# Reading a minibinder interface on an Enterococcus BlaI/MecI/CopY regulator

The binder covers a mostly helical surface of its target, a BlaI/MecI/CopY family transcriptional regulator from Enterococcus. Aromatic and aliphatic side chains make up much of this patch, with charged groups among them, and the 90-residue minibinder meets it mainly through helices 1 and 4.

Target sequence: MFNLSKAEYEVLFYFYDSNKSLTKSDLLEIVPSLNKNTVAVVIRNLLEKGYLEIADIRYSKKVLARAYSPCMSILEFLENGYGEAIVEKLVKHAINTFEDPQELKGLLDRISEKKHFIKNSI

Starting binder: SIAKIIYVLSKQIVREMLGGEPDLMRVLRNFLKNVDPNDILGSVAAFIRHIKRLIRKEKNKRRKKALKLILGVAEFMYEYGKEEAEAAAQ

In silico complex, binder last:
């Protein structure tokens, strides 16, 4: 079980989908239907629970703002929520559909890496 | 929702294997957009059938491999979703 509210789960997946760090303003531009105050609370909760980290500080609308990104790969996130056994079964199923397991392993290793590039450039 | 997991993982596969090829990215966006919230498993099953058709027609070896991996993710998440729904009904 993820121990996340529906709103926390929704917001976290926008960060995974964007594949880069986002400020609160960035997220609100992507999904303008989100409530500004709810997003702030959700981001704080995701930081506290260890699902997000501060990846950068940059100008957003003429003020310095924190940019956030997931702390872990999508596969690590799934392991925390569904357990290692279920994610292992998912990976084994994908391997069984491939003719070359070594090529697939290399690909899965790259997918398991964090997707926020700002941290990697520091 | 299993549909979002399928979408995000499949998007990562297309990015890593195919450089974010726009035709497949559009297929994935249309899948997520068209998910029926009242029949998520049926929507995923339809997506699986669509991906299988794309695999049968695909001649490019690398695109075919990416499609097969997307299929594997979708089939696994479909079976997981069925098991979770059955458990909740008890």
């Amino acid at each position: 079980m993820f121990n996340l509210s529906k709103a926390e789960y929704e917001v976290l997946f926008y960060f995974y989908d964007s594949n880069k760090s986002l400020t609160k303003s960035d997220l609100l531009e992507i999904v303008p239907s989100l409530n500004k105050n709810t997003v702030a609370v959700v981001i704080r909760n995701l930081l506290e629970k260890g699902y997000l980290e501060i990846a950068d500080i940059r100008y957003s609308k003429k003020v310095l703002a924190r940019a956030y990104s997931p702390c872990m790969s999508i596969l690590e996130f799934l392991e925390n929520g569904y357990g290692e056994a279920i994610v292992e079964k998912l990976v084994k199923h994908a391997i069984n559909t491939f003719e070359d397991p070594q090529e697939l392993k290399g690909l899965l290793d790259r997918i398991s890496e964090k997707k926020h590039f700002i941290k990697n450039s520091i | 929702s299993i549909a979002k997991i399928i979408y995000v993982l499949s998007k990562q596969i297309v990015r890593e294997m195919l450089g974010g090829e726009p035709d497949l990215m559009r297929v994935l966006r249309n899948f997520l957009k068209n998910v029926d919230p009242n029949d998520i498993l049926g929507s995923v099953a339809a997506f699986i059938r669509h991906i299988k058709r794309l695999i049968r027609k695909e001649k490019n070896k690398r695109r075919k491999k990416a499609l097969k991996l997307i299929l594997g993710v979708a089939e696994f998440m479909y079976e997981y979703g069925k098991e979770e729904a059955e458990a909740a009904a008890q």

Every structure here, and every gain, loss or tie, is a computational estimate rather than a measurement. Each mutant is made from the best binder so far, the working design, and compared with it.

## Helix 4 and the hydrophobic face of helix 1

The first mutant combines K65T and Y80Q on helix 4. Binder Lys65 rests on target Phe98 and forms a salt bridge with Glu103, while binder Tyr80 lies against target Tyr82 and Ile86. Given these swaps, the mutant is expected to bind far better than the start, and it becomes the working design.

Thr65 keeps the contact with target Phe98, and Gln80 the one with Tyr82. Binder Arg62 also no longer sits close to target Arg110. Relief of that repulsion may contribute, but neither swap can be credited alone.

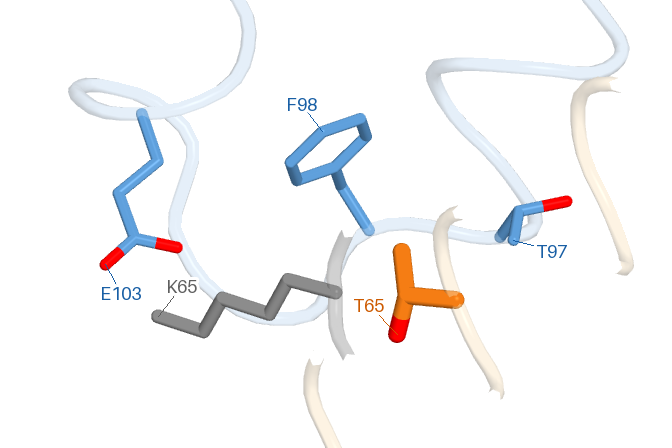
K65T beside target Thr97, Phe98 and Glu103, with the old side chain gray, the new one orange and target residues blue. Each close-up shows one of several predicted models, with close polar atoms joined by dashes; a bond that most other predictions lack is treated as absent in the text.

T65H replaces the threonine lying on target Phe98. The change is predicted to hurt binding badly. No reliable bound arrangement emerges, possibly because an imidazole ring fits poorly where the compact threonine sits.

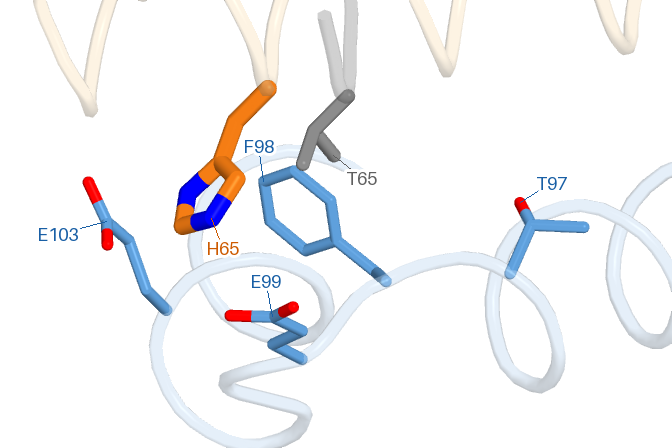
T65H with target Thr97, Phe98, Glu99 and Glu103.

L9V and L69E come together. Binder Leu9 touches target Leu75 and Ile111, and binder Leu69 meets target Ala94, Thr97 and Phe98. In this model, the pair appears to leave the binder far worse at binding, with no dependable placement. Burying a carboxylate is a plausible cause, though the shorter valine could also leave a gap.

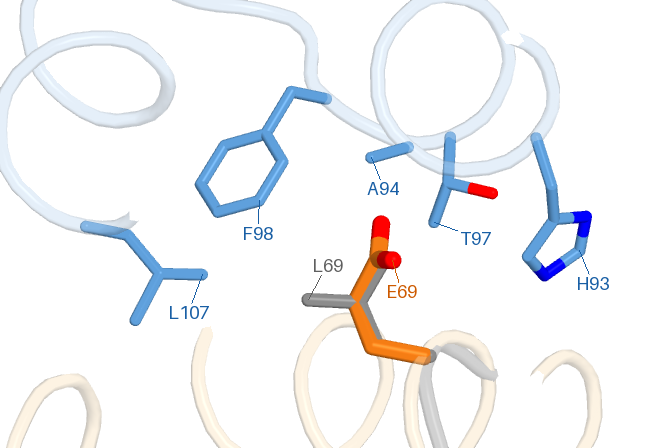
L69E laid onto the earlier design's pose, near target Ala94, Thr97 and Phe98.

L9R changes that same leucine by target Leu75 and Ile111, while Q80L replaces the glutamine on target Tyr82. This mutant is computed to be a much weaker binder than the working design. Its position on the target is uncertain. A charge among nonpolar neighbors is the natural suspect, but Q80L may share the blame.

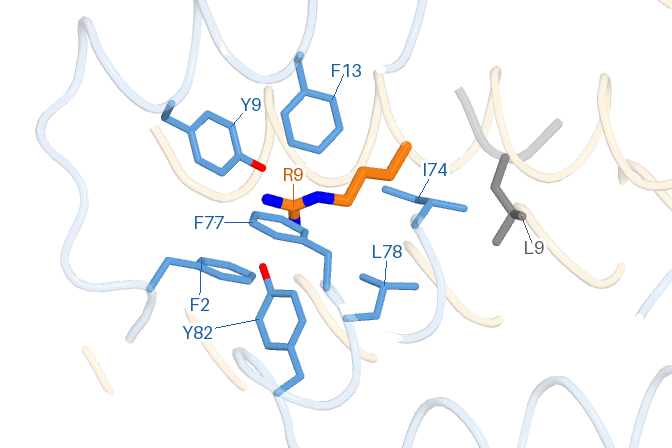
L9R superimposed on the earlier design's pose, with target Phe13, Ile74, Phe77 and Leu78 among the residues shown.

V8L lengthens a helix 1 side chain that touches target Phe13, Tyr16 and Ile74. Predicted affinity improves, and Leu8 joins the working design. It keeps those neighbors and reaches target Asp17, while binder Tyr7 picks up target Phe13. The extra carbon probably fills this largely hydrophobic site more completely.

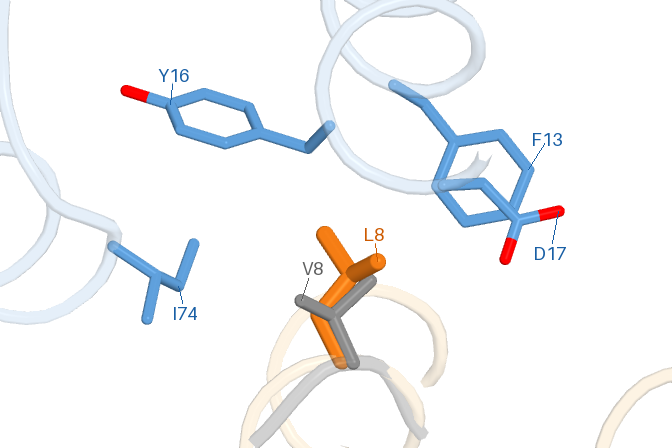
V8L among target Phe13, Tyr16, Asp17 and Ile74.

## Around target Tyr82, Asp17 and His93

E84F replaces a helix 4 glutamate that leans on target Tyr82 and hydrogen-bonds to it. With this swap, the mutant is expected to roughly equal the working design, and it is not kept. The phenylalanine finds no lasting partner, which suggests that the glutamate's contacts add little.

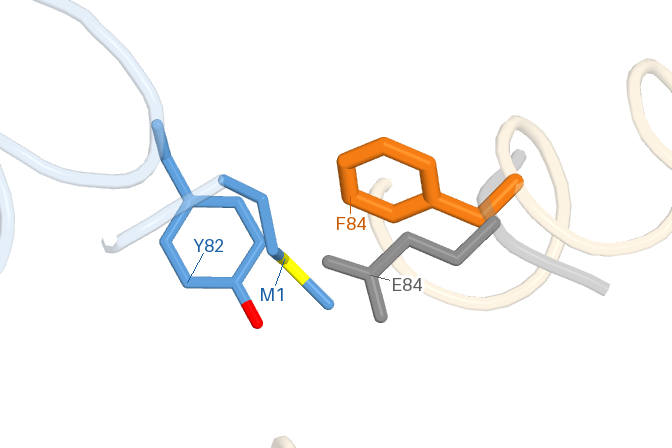
E84F near target Met1 and Tyr82.

K11A is paired with M77F. Binder Lys11 makes a salt bridge to target Asp17 and a hydrogen bond to its backbone, and binder Met77 sits against target Leu78 and Tyr82. The double change hurts modelled binding.

Ala11 has no steady contact, although binder Arg15 takes over both interactions with target Asp17. The new phenylalanine meets target Leu90 instead of the methionine's partners. A rigid ring may be unable to follow the flexible methionine's path, but this mutant alone cannot separate the swaps.

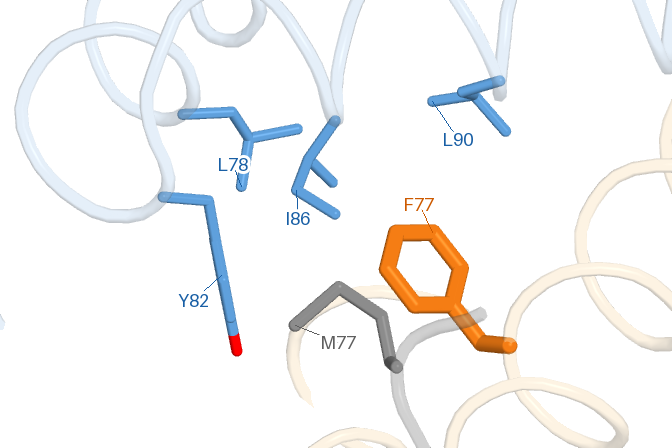
M77F with target Leu78, Tyr82, Ile86 and Leu90.

L8R puts arginine where leucine contacts target Phe13, Tyr16, Asp17 and Ile74. In the model, this appears to leave the binder much worse at binding. No trustworthy complex forms. Despite the nearby aspartate, the site is probably too nonpolar or too confined for a long, charged side chain.

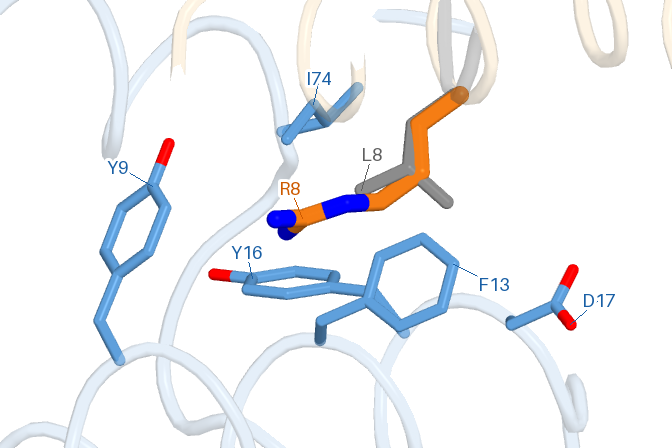
L8R laid onto the earlier design's pose, among target Phe13, Tyr16, Asp17 and Ile74.

K4I and G72I alter both main helices. Binder Lys4 lies along target Tyr9 and Phe13, and binder Gly72 only grazes target Leu90 and His93. The mutant is predicted to be a weaker binder than the working design.

Ile4 keeps the same partners, and Ile72 reaches target His93, Ala94, Thr97 and Phe98. However, binder Met17 loses target Phe98, binder Lys68 loses its hydrogen bond to target His93, and binder Arg62 again approaches target Arg110. Bulk at position 72 may wedge the surfaces apart, although K4I could contribute.

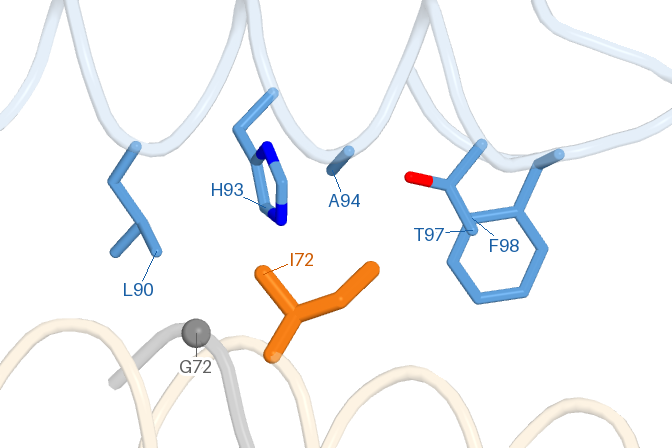
G72I facing target Leu90, His93, Ala94, Thr97 and Phe98.

## Helix 1 from target Phe13 to Ile111

K4Q changes just the lysine beside target Tyr9 and Phe13. Computed affinity is essentially unaltered, so Lys4 stays. Glutamine still touches target Phe13, suggesting that neither the positive charge nor the contact with target Tyr9 is essential.

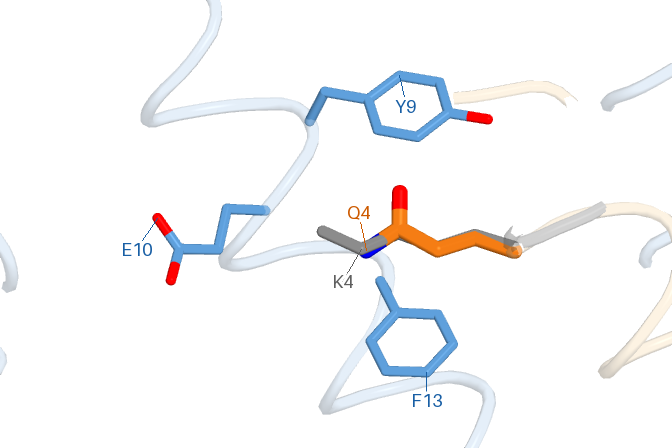
K4Q beside target Tyr9, Glu10 and Phe13.

L8H returns to the leucine among target Phe13, Tyr16, Asp17 and Ile74. Given this swap, the mutant is expected to fall far short of the working design. Histidine hydrogen-bonds to target Asp17 but loses Tyr16, and binder Tyr7 and Lys11 both give up hydrogen bonds to that aspartate. The new polar bond seems a poor trade for leucine's fit and the surrounding network.

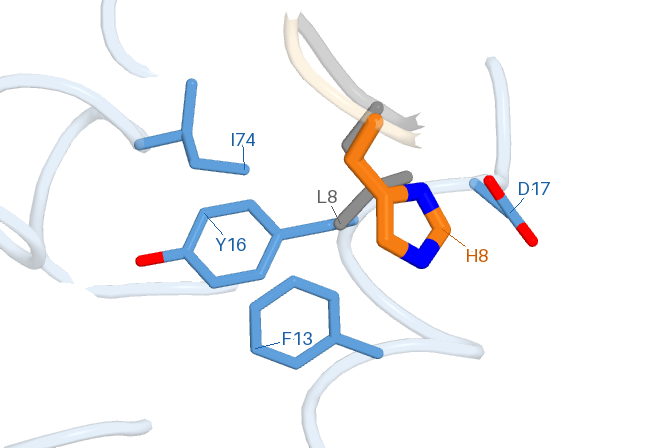
L8H with target Phe13, Tyr16, Asp17 and Ile74.

R15S shortens an arginine that only brushes target Asn19. The change is predicted to be neutral for binding and is not carried forward. Serine makes no persistent contact, and there was probably little here to lose.

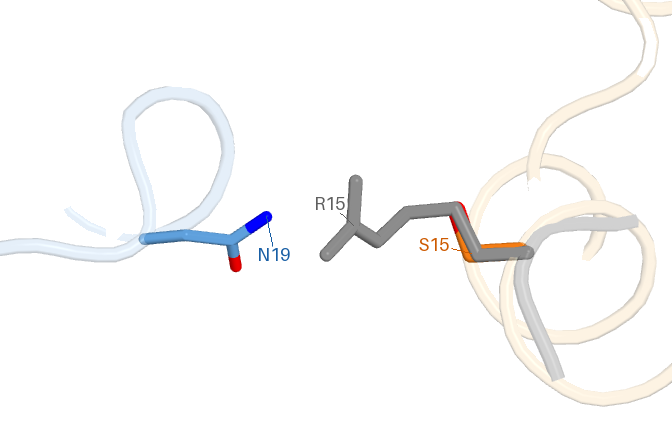
R15S near target Asn19.

Q12F comes with K68R on helix 4. Binder Gln12 touches target Ile111 and hydrogen-bonds to the backbone of Arg110. Binder Lys68 rests on target Thr97 and has a backbone hydrogen bond with His93. In this model, the swaps appear to leave the binder worse at binding.

Arg68 preserves the lysine's contacts. Phe12 keeps target Ile111 but loses the hydrogen bond, while binder Leu9 and Met17 lose target Leu75 and Leu107, respectively. That hints at crowding by the ring, without clearing K68R.

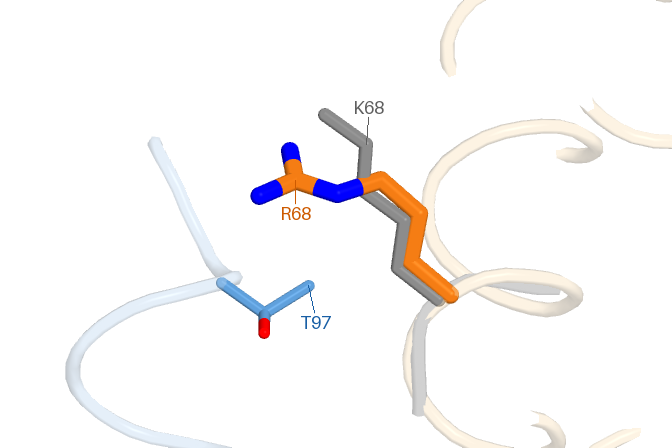
K68R beside target Thr97.

K11A now appears alone, removing the lysine that pairs with target Asp17. This mutant is computed to bind about as well as the working design and is not adopted. Alanine makes no steady contact, and binder Arg15 again engages target Asp17, which may compensate. By inference, M77F is the likelier cause of the earlier pair's loss.

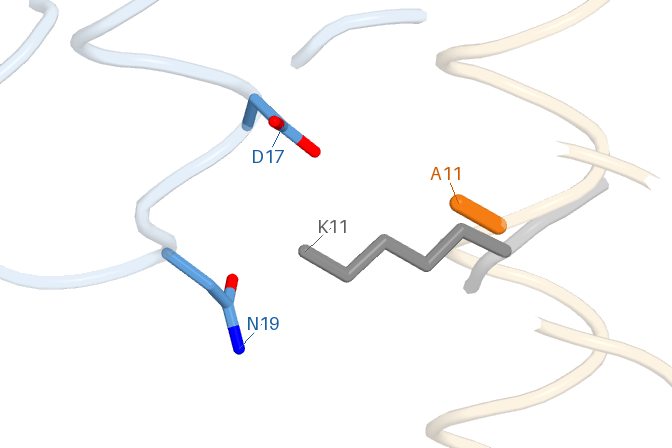
K11A with target Asp17 and Asn19.

## Contacts with target Phe13 and the His93 helix

L32Y changes a helix 2 leucine that touches target Phe13. Predicted affinity is compromised. Tyrosine keeps that contact, but binder Glu84 leaves target Tyr82 and binder Arg62 comes close to target Arg110. The larger ring may shift the binder's helices, since the local contact alone does not explain the result.

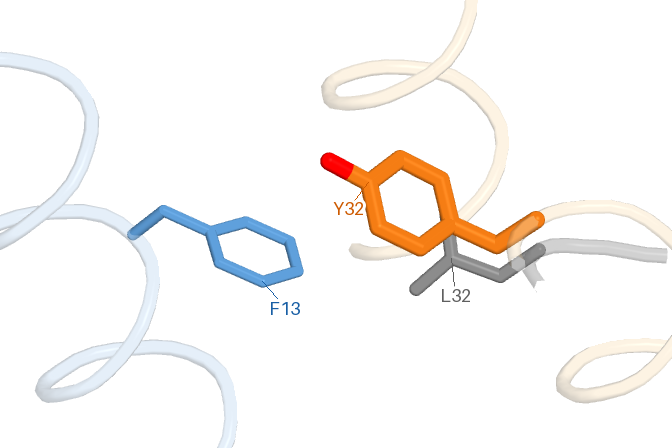
L32Y next to target Phe13.

K11Y and K68T replace the lysine paired with target Asp17 and the one beside target His93 and Thr97. Together they are predicted to hurt binding severely. Tyr11 finds no stable partner, while Thr68 touches both of the old neighbors without the backbone hydrogen bond. Since alanine is tolerated at position 11, tyrosine's bulk, the threonine or both are likelier causes than the loss of Lys11 alone.

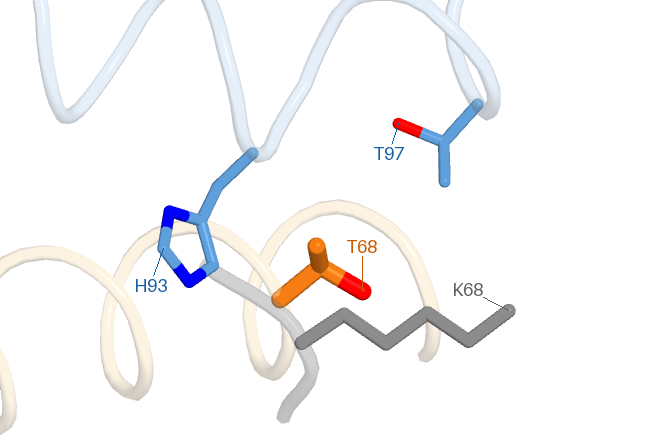
K68T with target His93 and Thr97.

F76I replaces a helix 4 ring lying across target Ile86, Lys89, Leu90 and His93. In the model, the swap appears to leave the binder better at binding, and it enters the working design. Isoleucine retains all those partners except His93. A smaller aliphatic group may sit more comfortably, though the contacts themselves do not explain the gain.

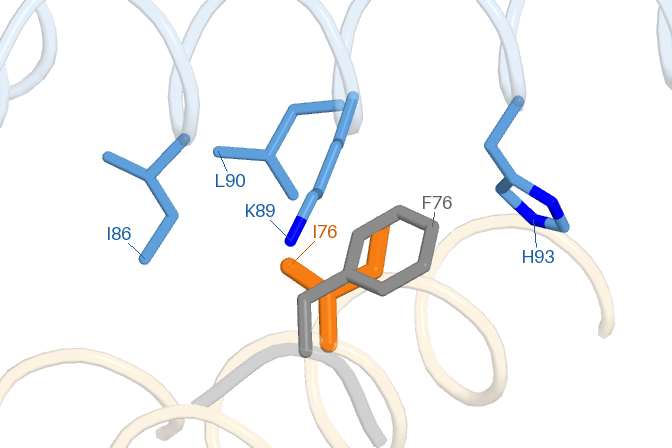
F76I among target Ile86, Lys89, Leu90 and His93.

Y7N changes a helix 1 tyrosine that lies against target Phe13 and Asp17 and hydrogen-bonds to the latter. The mutant is predicted to be a far weaker binder than the working design. It has no well-defined placement, probably because asparagine lacks the ring's surface and the reach of its hydroxyl.

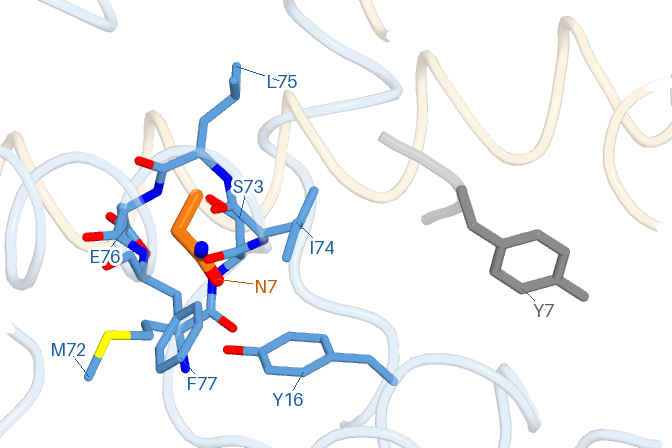
Y7N laid onto the earlier design's pose, with target Tyr16, Ile74, Leu75 and Phe77 among the residues shown.

## The whole interface

The best design overall carries V8L, K65T, F76I and Y80Q. It is predicted to bind far better than the start, and its interface is modelled with confidence.

Final binder: SIAKIIYLLSKQIVREMLGGEPDLMRVLRNFLKNVDPNDILGSVAAFIRHIKRLIRKEKNKRRKTALKLILGVAEIMYEQGKEEAEAAAQ

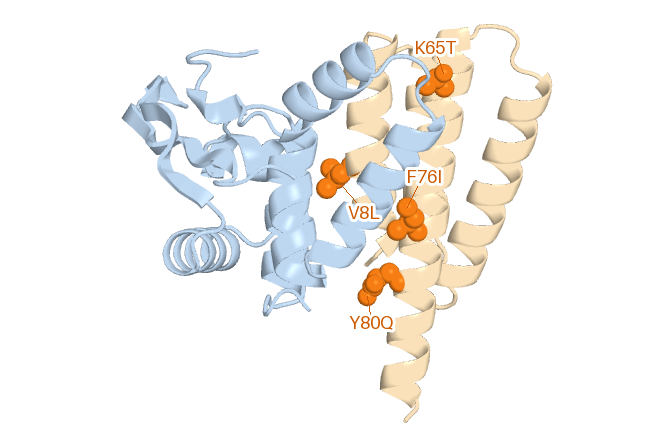
The final complex, with the target pale blue, the binder pale orange and side chains that differ from the start as orange spheres.

On binder helix 1, the predictions favor leucine at position 8, against target Phe13, Tyr16 and Ile74, and tyrosine at 7, which combines aromatic packing with a hydrogen bond to target Asp17. Arginine or histidine at 8 and asparagine at 7 are strongly disfavored. On helix 2, leucine suits position 32 better than tyrosine.

On helix 4, they favor moderately sized side chains: isoleucine at 76, against target Ile86 and Leu90, and threonine at 65, on target Phe98, together with glutamine at 80. Histidine at 65 fares badly. Paired swaps give less certain support for keeping binder Leu9 and Leu69 nonpolar, Gly72 small, and Gln12, Lys68 and Met77 as they are.

Binder positions 4, 11, 15 and 84 each tolerate losing their charge in a single swap. Overall, the predictions favor a close aliphatic fit to this target's hydrophobic patches, and they argue against putting charges or additional rings into those sites.